Designing a nanobody against a DUF3168 domain-containing protein

The target is a DUF3168 domain-containing protein: MTDLIKYVDKFLKDIFEPYEADVYYQEADKEVIKLPYVVYDSQSDAISRVREDFVFTVHIWGHEADILIRDEASQKIKDYIKDGTLKTQCVPMTIAVDFIGRSDVPVEDQQIRVKEVRFRVRYYDM

The starting nanobody, numbered sequentially like the target: DVQLVESGGGVVQPGGSLRLSCVASGYTGSFAYMGWYRQAPGKEREKVAHIYATGYTYYADSAKGRFTISRDESKNTVYLQMNSLRPEDTAAYYCRAFVLKEWKAYWGQGTLVTVSS

Modelled complex:
């Protein structure tokens, strides 16, 4: 796991600690999974020899009863990206962070709601 | 500043009942949820029951059928009615509240429940 993934993992776990949502990289542990939980992944593209862009996709899974909590969680992610919290937490890595967007993801079970949040980390490996 | 004060703990014989109360003060806005945790000596703290702002309730398997969480209409007080108490229910019981606008959880100082003959 790259140092960037370690920093993003901590960033998300810290945000979701008050909600008590477990945070998983790539896939949740199906043996112990319970709502609420968070699963995130990333995809990267090499932009140049010194720049790699990571797009993080965060899925927040919860019961419909706590939809306001998931809405606020998505806002916390956006706010901390825009105010530089993630960038500051990743020092000494050279990064820039852009919020991409958020949306509701349809799922078959109407009692379950999934919020998707996406952001980009532009990483400079110098 | 938000403060949570638990009460209603005590010593009770097996099969008995207790009602815990948690009174919240010092906040403006809504709790996303309030609930109860417990920690027995030498064990990790565990979730017992939660009540969400929507009225939805969650119970741990150990509490289902014996414990009932409720709140009054003001949403400042949450109760845990504990029936058919067993020695394994002996623990410190803690109230936890999640304040949505602050994005922060608060803990009470705990109230002790002892179930023994």
């Amino acid at each position: 796991m790259t140092d960037l993934i370690k920093y993003v993992d901590k960033f998300l776990k810290d945000i979701f600690e008050p909600y008590e949502a477990d945070v998983y990289y790539q896939e949740a542990d199906k043996e112990v999974i319970k709502l609420p939980y968070v699963v995130y992944d990333s995809q990267s593209d090499a932009i140049s020899r010194v720049r790699e862009d990571f797009v993080f996709t965060v899925h927040i899974w919860g019961h419909e009863a706590d939809i306001l909590i998931r809405d606020e969680a998505s806002q916390k992610i956006k706010d901390y990206i825009k105010d530089g919290t993630l960038k500051t937490q990743c020092v000494p890595m050279t990064i820039a962070v852009d919020f991409i967007g958020r949306s509701d993801v349809p799922v078959e079970d109407q009692q379950i709601r999934v919020k998707e949040v996406r952001f980009r980390v532009r990483y400079y490996d110098m | 500043d938000v403060q949570l004060v638990e009460s209603g703990g005590g010593v009770v014989q097996p099969g008995g009942s207790l009602r815990l109360s948690c009174v919240a003060s010092g906040y403006t806005g809504s709790f996303a949820y309030m609930g109860w945790y417990r920690q027995a000596p030498g064990k990790e703290r565990e979730k017992v029951a939660h009540i969400y702002a929507t009225g939805y309730t969650y119970y741990a398997d150990s509490a289902k059928g014996r414990f009932t969480i409720s709140r009054d209409e003001s949403k400042n007080t949450v109760y845990l009615q504990m029936n058919s108490l067993r020695p394994e229910d002996t623990a410190a019981y803690y109230c936890r509240a999640f304040v949505l606008k602050e994005w922060k959880a608060y803990w009470g100082q705990g109230t002790l429940v002892t179930v023994s003959s």

All structures and outcomes here are computed predictions, not experimental measurements.

Is R96P predicted to sacrifice binding strength? Yes, a great deal of it, so the starting design remains the incumbent. The binder's R96, in CDR3, forms a salt bridge with the target's E20 and a hydrogen bond to the backbone of P18. Proline can supply neither, and the variant finds no reliable binding position.

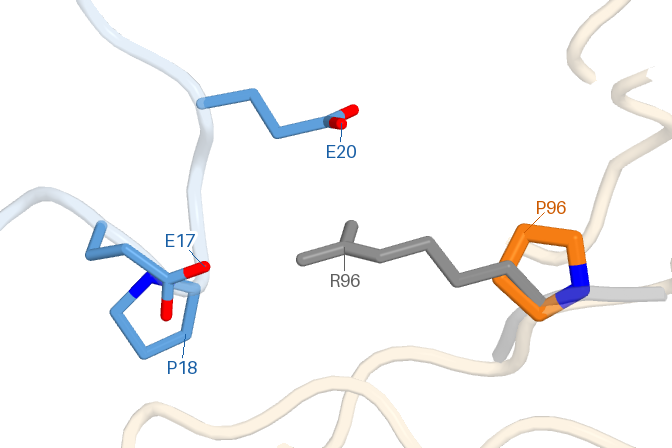
R96P overlaid on the earlier pose near target E17, P18 and E20, with the old side chain gray, the new one orange and target residues blue. Each close-up shows one of several predicted models, with close polar atoms joined by dashes; the text follows the consensus of the predictions, so the two can differ.

What's the likely effect of R96G? Likely a large loss in binding, again without a convincing complex. Glycine is flexible where proline is rigid, yet it fares similarly, which points to the missing arginine side chain as the shared problem.

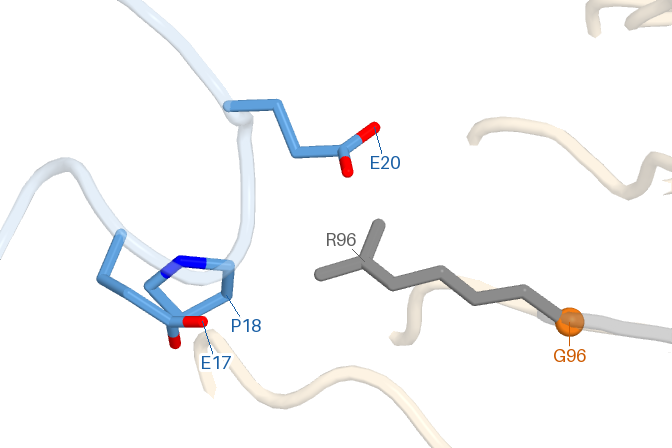
R96G overlaid on the earlier pose near target E17, P18 and E20.

Would ordering A32W+Y56N give me a better binder than I have now? No, a far worse one is predicted. In the incumbent, A32 in CDR1 rests against the target's I69, and Y56 in CDR2 covers the target's H63 and A65. The variant has no dependable pose. Tryptophan may crowd the first site, or asparagine may cover too little of the second.

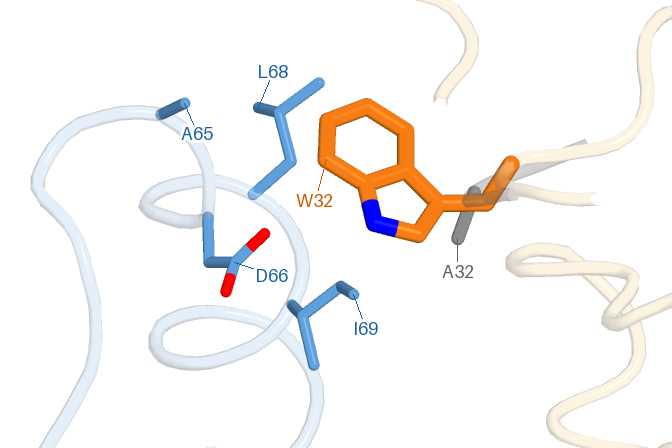
A32W near target A65, D66, L68 and I69.

Is the A32G+T54N variant expected to bind less well than the incumbent? No, comparable binding is predicted, and the incumbent stays. G32 only grazes the target's I69, while N54 in CDR2 keeps threonine's contact with the target's A65 and adds a hydrogen bond to its backbone. Elsewhere, the binder's R96 loses its bond to P18, and its W103 loses touch with Y19. The gains and losses may cancel.

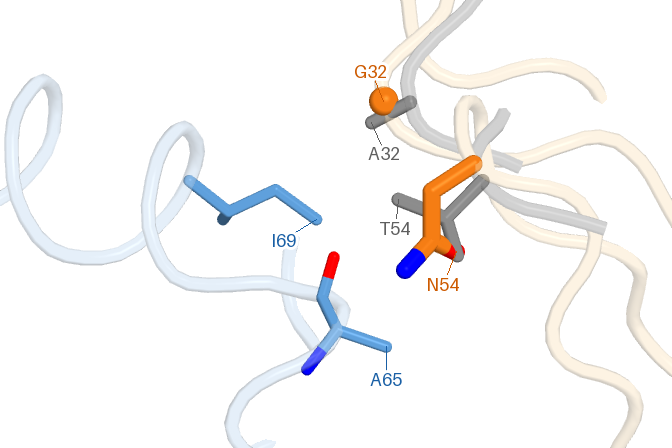
A32G+T54N near target A65 and I69.

Does F98W weaken the modelled interaction between binder and target? Yes, it does. F98 in CDR3 lies against the target's P18 and Y19, and tryptophan keeps both while also reaching I69. However, the binder's W103 loses its contact with Y19, suggesting that the larger ring gains its reach at a neighbour's expense.

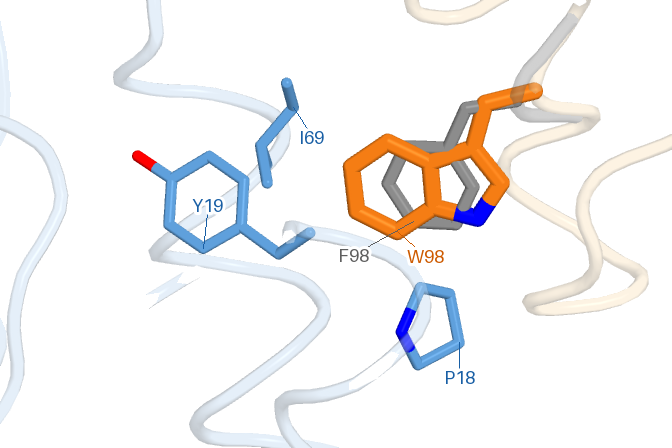
F98W near target P18, Y19 and I69.

Does R96A weaken predicted binding? Yes, severely, and no credible pose remains. Alanine lacks the backbone quirks of proline and glycine, so this is the cleanest evidence that the site needs arginine's reach, charge or hydrogen bonding beside the target's acidic E20.

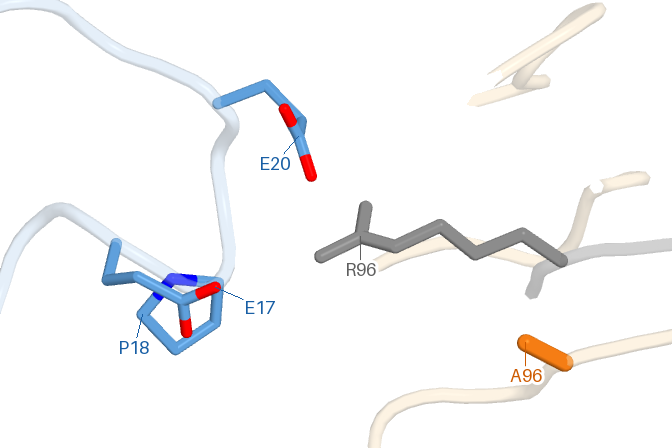
R96A near target E17, P18 and E20.

Is W103Y+A105I expected to sacrifice binding strength? Yes, heavily. Both positions are in CDR3. The incumbent's W103 nestles among the target's I15, Y19, I69, E72, A73 and K76 and hydrogen-bonds to the backbone of I15, while its A105 touches P18. The variant cannot be placed with confidence. Tyrosine may fill the site poorly, or isoleucine may be too bulky beside P18.

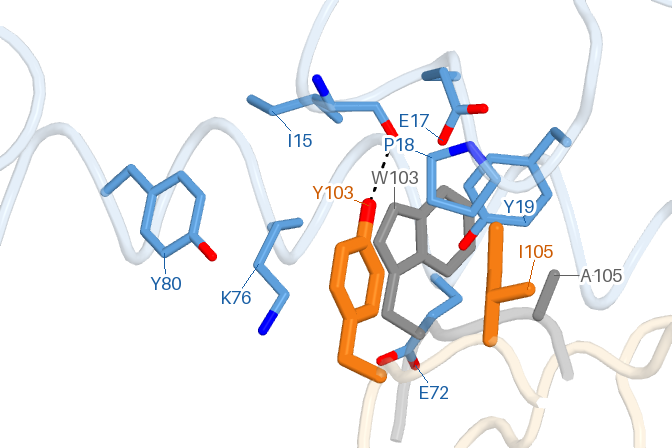
W103Y+A105I near target I15, E17, P18, Y19, E72, K76 and Y80.

What's the likely effect of F98L? Likely a gain in binding, and this variant becomes the incumbent. Leucine keeps the contact with the target's P18 and trades Y19 for I69. The binder's Y33 now also reaches I69, and its W103 reaches P18. A smaller hydrophobic side chain seems to let its neighbours settle against the target.

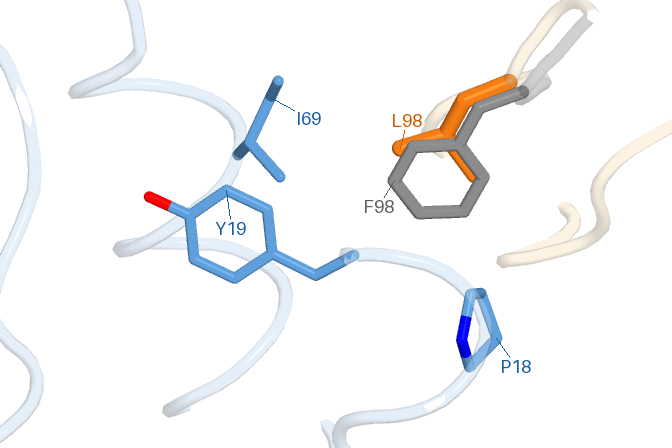
F98L near target P18, Y19 and I69.

Would ordering Y52S+L100F give me a better binder? No, the prediction is a much worse one, with no trustworthy pose. The incumbent's Y52 in CDR2 leans on the target's D66 and I69, and its L100 in CDR3 lies along a target helix at L68, I69 and E72. Serine removes a broad ring and phenylalanine introduces one, and this pair alone cannot show which matters.

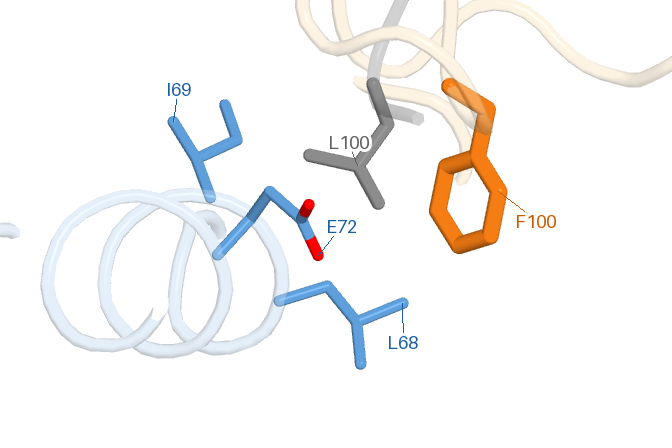
L100F overlaid on the earlier pose near target L68, I69 and E72.

Is L98F+K101E predicted to bind less well than the incumbent? Yes, weaker binding is expected. F98 touches the target's P18 and I69, just as leucine does. K101 in CDR3 forms a salt bridge with the target's E72, whereas E101 makes no lasting contact. Placing like charges together plausibly hurts, but the variant also undoes the favourable F98L.

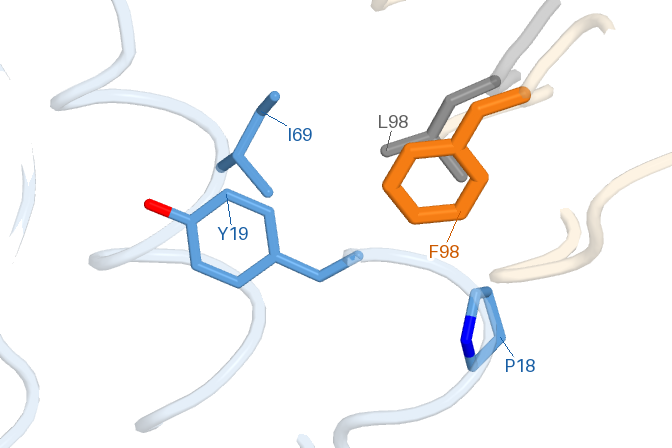
L98F near target P18, Y19 and I69.

Does V99A weaken the computed interaction? No, the interaction tightens, and V99A joins F98L in the incumbent. Neither valine nor alanine at this CDR3 position holds a contact with the target. The binder's R96 gains a salt bridge and a backbone hydrogen bond with the target's E17, while its Y33 loses its bond to P18 and its contact with I69. The benefit is presumably indirect, perhaps through the shape of the loop.

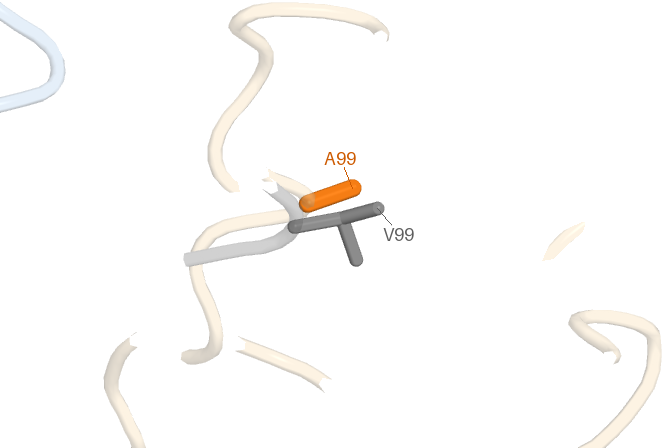
V99A, with no target residue close enough to be drawn.

Does A32G+Y52V weaken predicted binding? No, it strengthens it, and both mutations are carried forward. G32 scarcely reaches the target's I69, and V52 keeps only A65 where tyrosine touched A65, D66 and I69. The binder's Y33 regains I69 and its bond to the P18 backbone, and its T54 bonds to the A65 backbone. In exchange, Y33 loses a hydrogen bond to the target's E20, and R96 loses its bonds to the backbones of E17 and P18. Smaller side chains may let CDR1 and CDR2 seat better, though neither mutation can be credited alone.

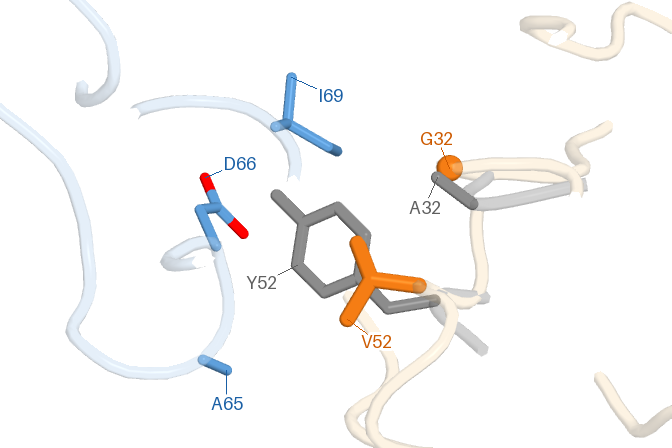
A32G+Y52V near target A65, D66 and I69.

Is T54L+W103F predicted to sacrifice binding strength? Yes, by a wide margin. L54 touches the target's A65 and L68 but cannot make threonine's hydrogen bond to the A65 backbone. F103 keeps tryptophan's packing partners but lacks the ring NH to bond to the target's I15 backbone. The binder's K101 also loses its salt bridge with E72, and its Y33 leaves I69. Hydrophobic contact apparently does not make up for these losses.

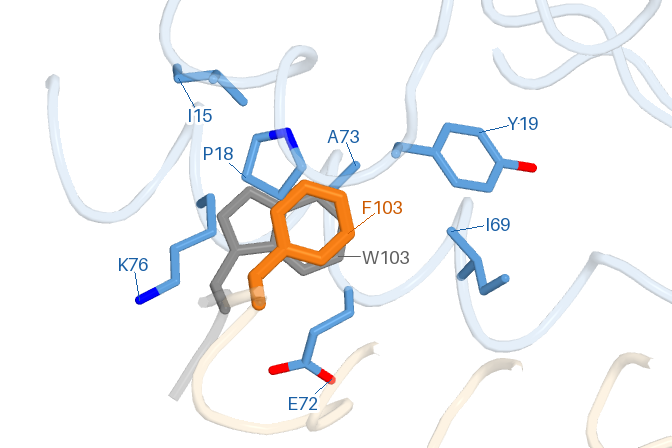
W103F near target I15, P18, Y19, I69, E72, A73 and K76.

What's the likely effect of G32H? Likely a large loss in binding. Histidine presses on the target's I69, which glycine hardly reaches. Meanwhile the binder's V52 leaves A65, its Y58 loses a hydrogen bond to D66, and its Y33 switches its bond from P18 to E20. Bulk here seems to push CDR2 out of place, consistent with the earlier variant carrying A32W.

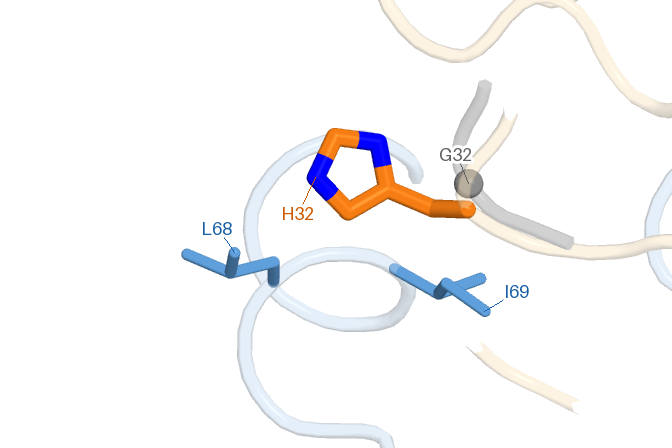
G32H near target L68 and I69.

Would ordering L98F on its own give me a better binder? No, a far worse one is expected. The incumbent's L98 sits against the target's I69, whereas phenylalanine lies against P18. The binder's Y33 loses I69, its V52 loses A65 and its Y58 loses D66, and new hydrogen bonds elsewhere evidently do not compensate. As with tryptophan, an aromatic ring here seems to disturb the surrounding fit.

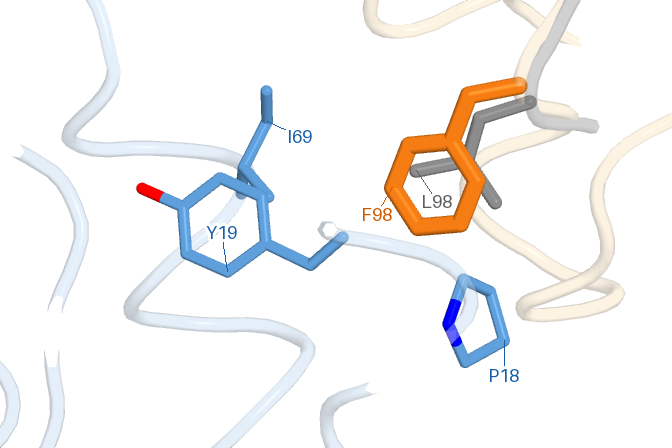
L98F near target P18, Y19 and I69.

Is the L100F variant expected to bind less well than the incumbent? Yes, much weaker binding is predicted, and the variant has no settled pose. Leucine's fit against the target's L68, I69 and E72 probably leaves no room for a rigid ring. This mutation could therefore account for the earlier Y52S+L100F result by itself, leaving the effect of Y52S unknown.

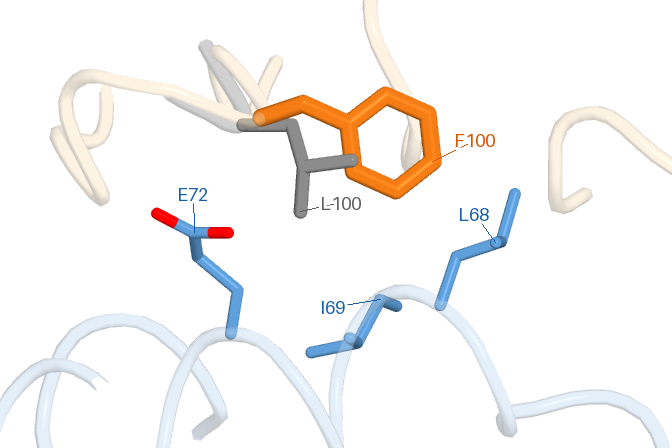
L100F overlaid on the earlier pose near target L68, I69 and E72.

Does K101Y+W103D weaken the modelled interaction? Yes, drastically, with no believable complex. The incumbent's K101 forms a salt bridge with the target's E72 and bonds through its own backbone to K76, while its W103 spreads across P18, Y19 and the helix from I69 to K76. Tyrosine removes the positive charge, and aspartate puts a small acid in a largely hydrophobic site near E72. Either could be responsible.

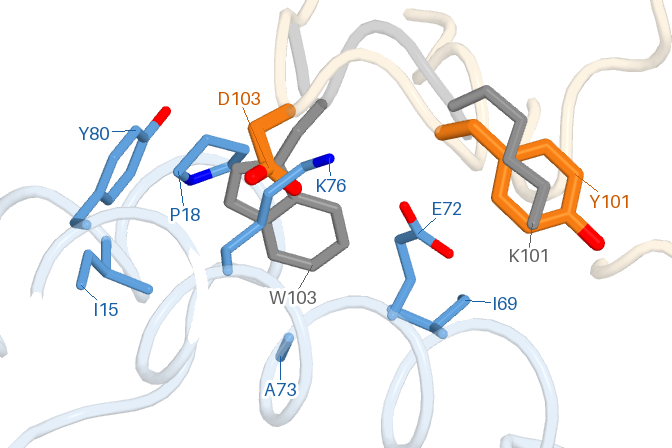
K101Y+W103D overlaid on the earlier pose near target I15, P18, I69, E72, A73, K76 and Y80.

The best design overall carries A32G+Y52V+F98L+V99A. It has a confidently modelled interface and is predicted to bind far better than the starting nanobody: DVQLVESGGGVVQPGGSLRLSCVASGYTGSFGYMGWYRQAPGKEREKVAHIVATGYTYYADSAKGRFTISRDESKNTVYLQMNSLRPEDTAAYYCRALALKEWKAYWGQGTLVTVSS

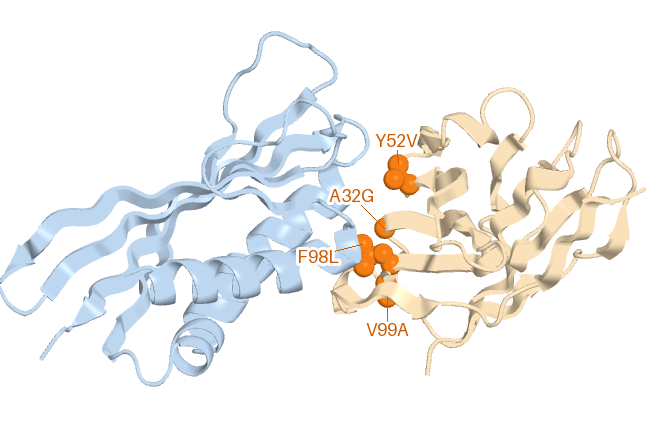
The final complex, with the target pale blue, the binder pale orange and the side chains that differ from the start as orange spheres.

The predictions favor a binder that meets this target's acidic residues with positive charge: R96 against the target's E17 and E20, and K101 against its E72. The binder's framework residues K47 and Y37 also engage E20, though neither is varied here. On the hydrophobic surface around the target's I69, the predictions favor leucines at binder positions 98 and 100. They also favor keeping W103, which combines broad packing with a hydrogen bond to the target's I15 backbone, although it is only ever replaced alongside another mutation.

Around these anchors, the models prefer small side chains: alanine at binder position 99, and glycine at 32 together with valine at 52. A hydrogen-bond donor at 54 appears to suit the target's A65 backbone. The predictions argue against removing R96, adding bulk at 32, placing aromatic rings at 98 or 100, and, less directly, putting acids at 101 or 103. A side chain that touches more of this target is not necessarily favored, especially if it displaces its neighbours.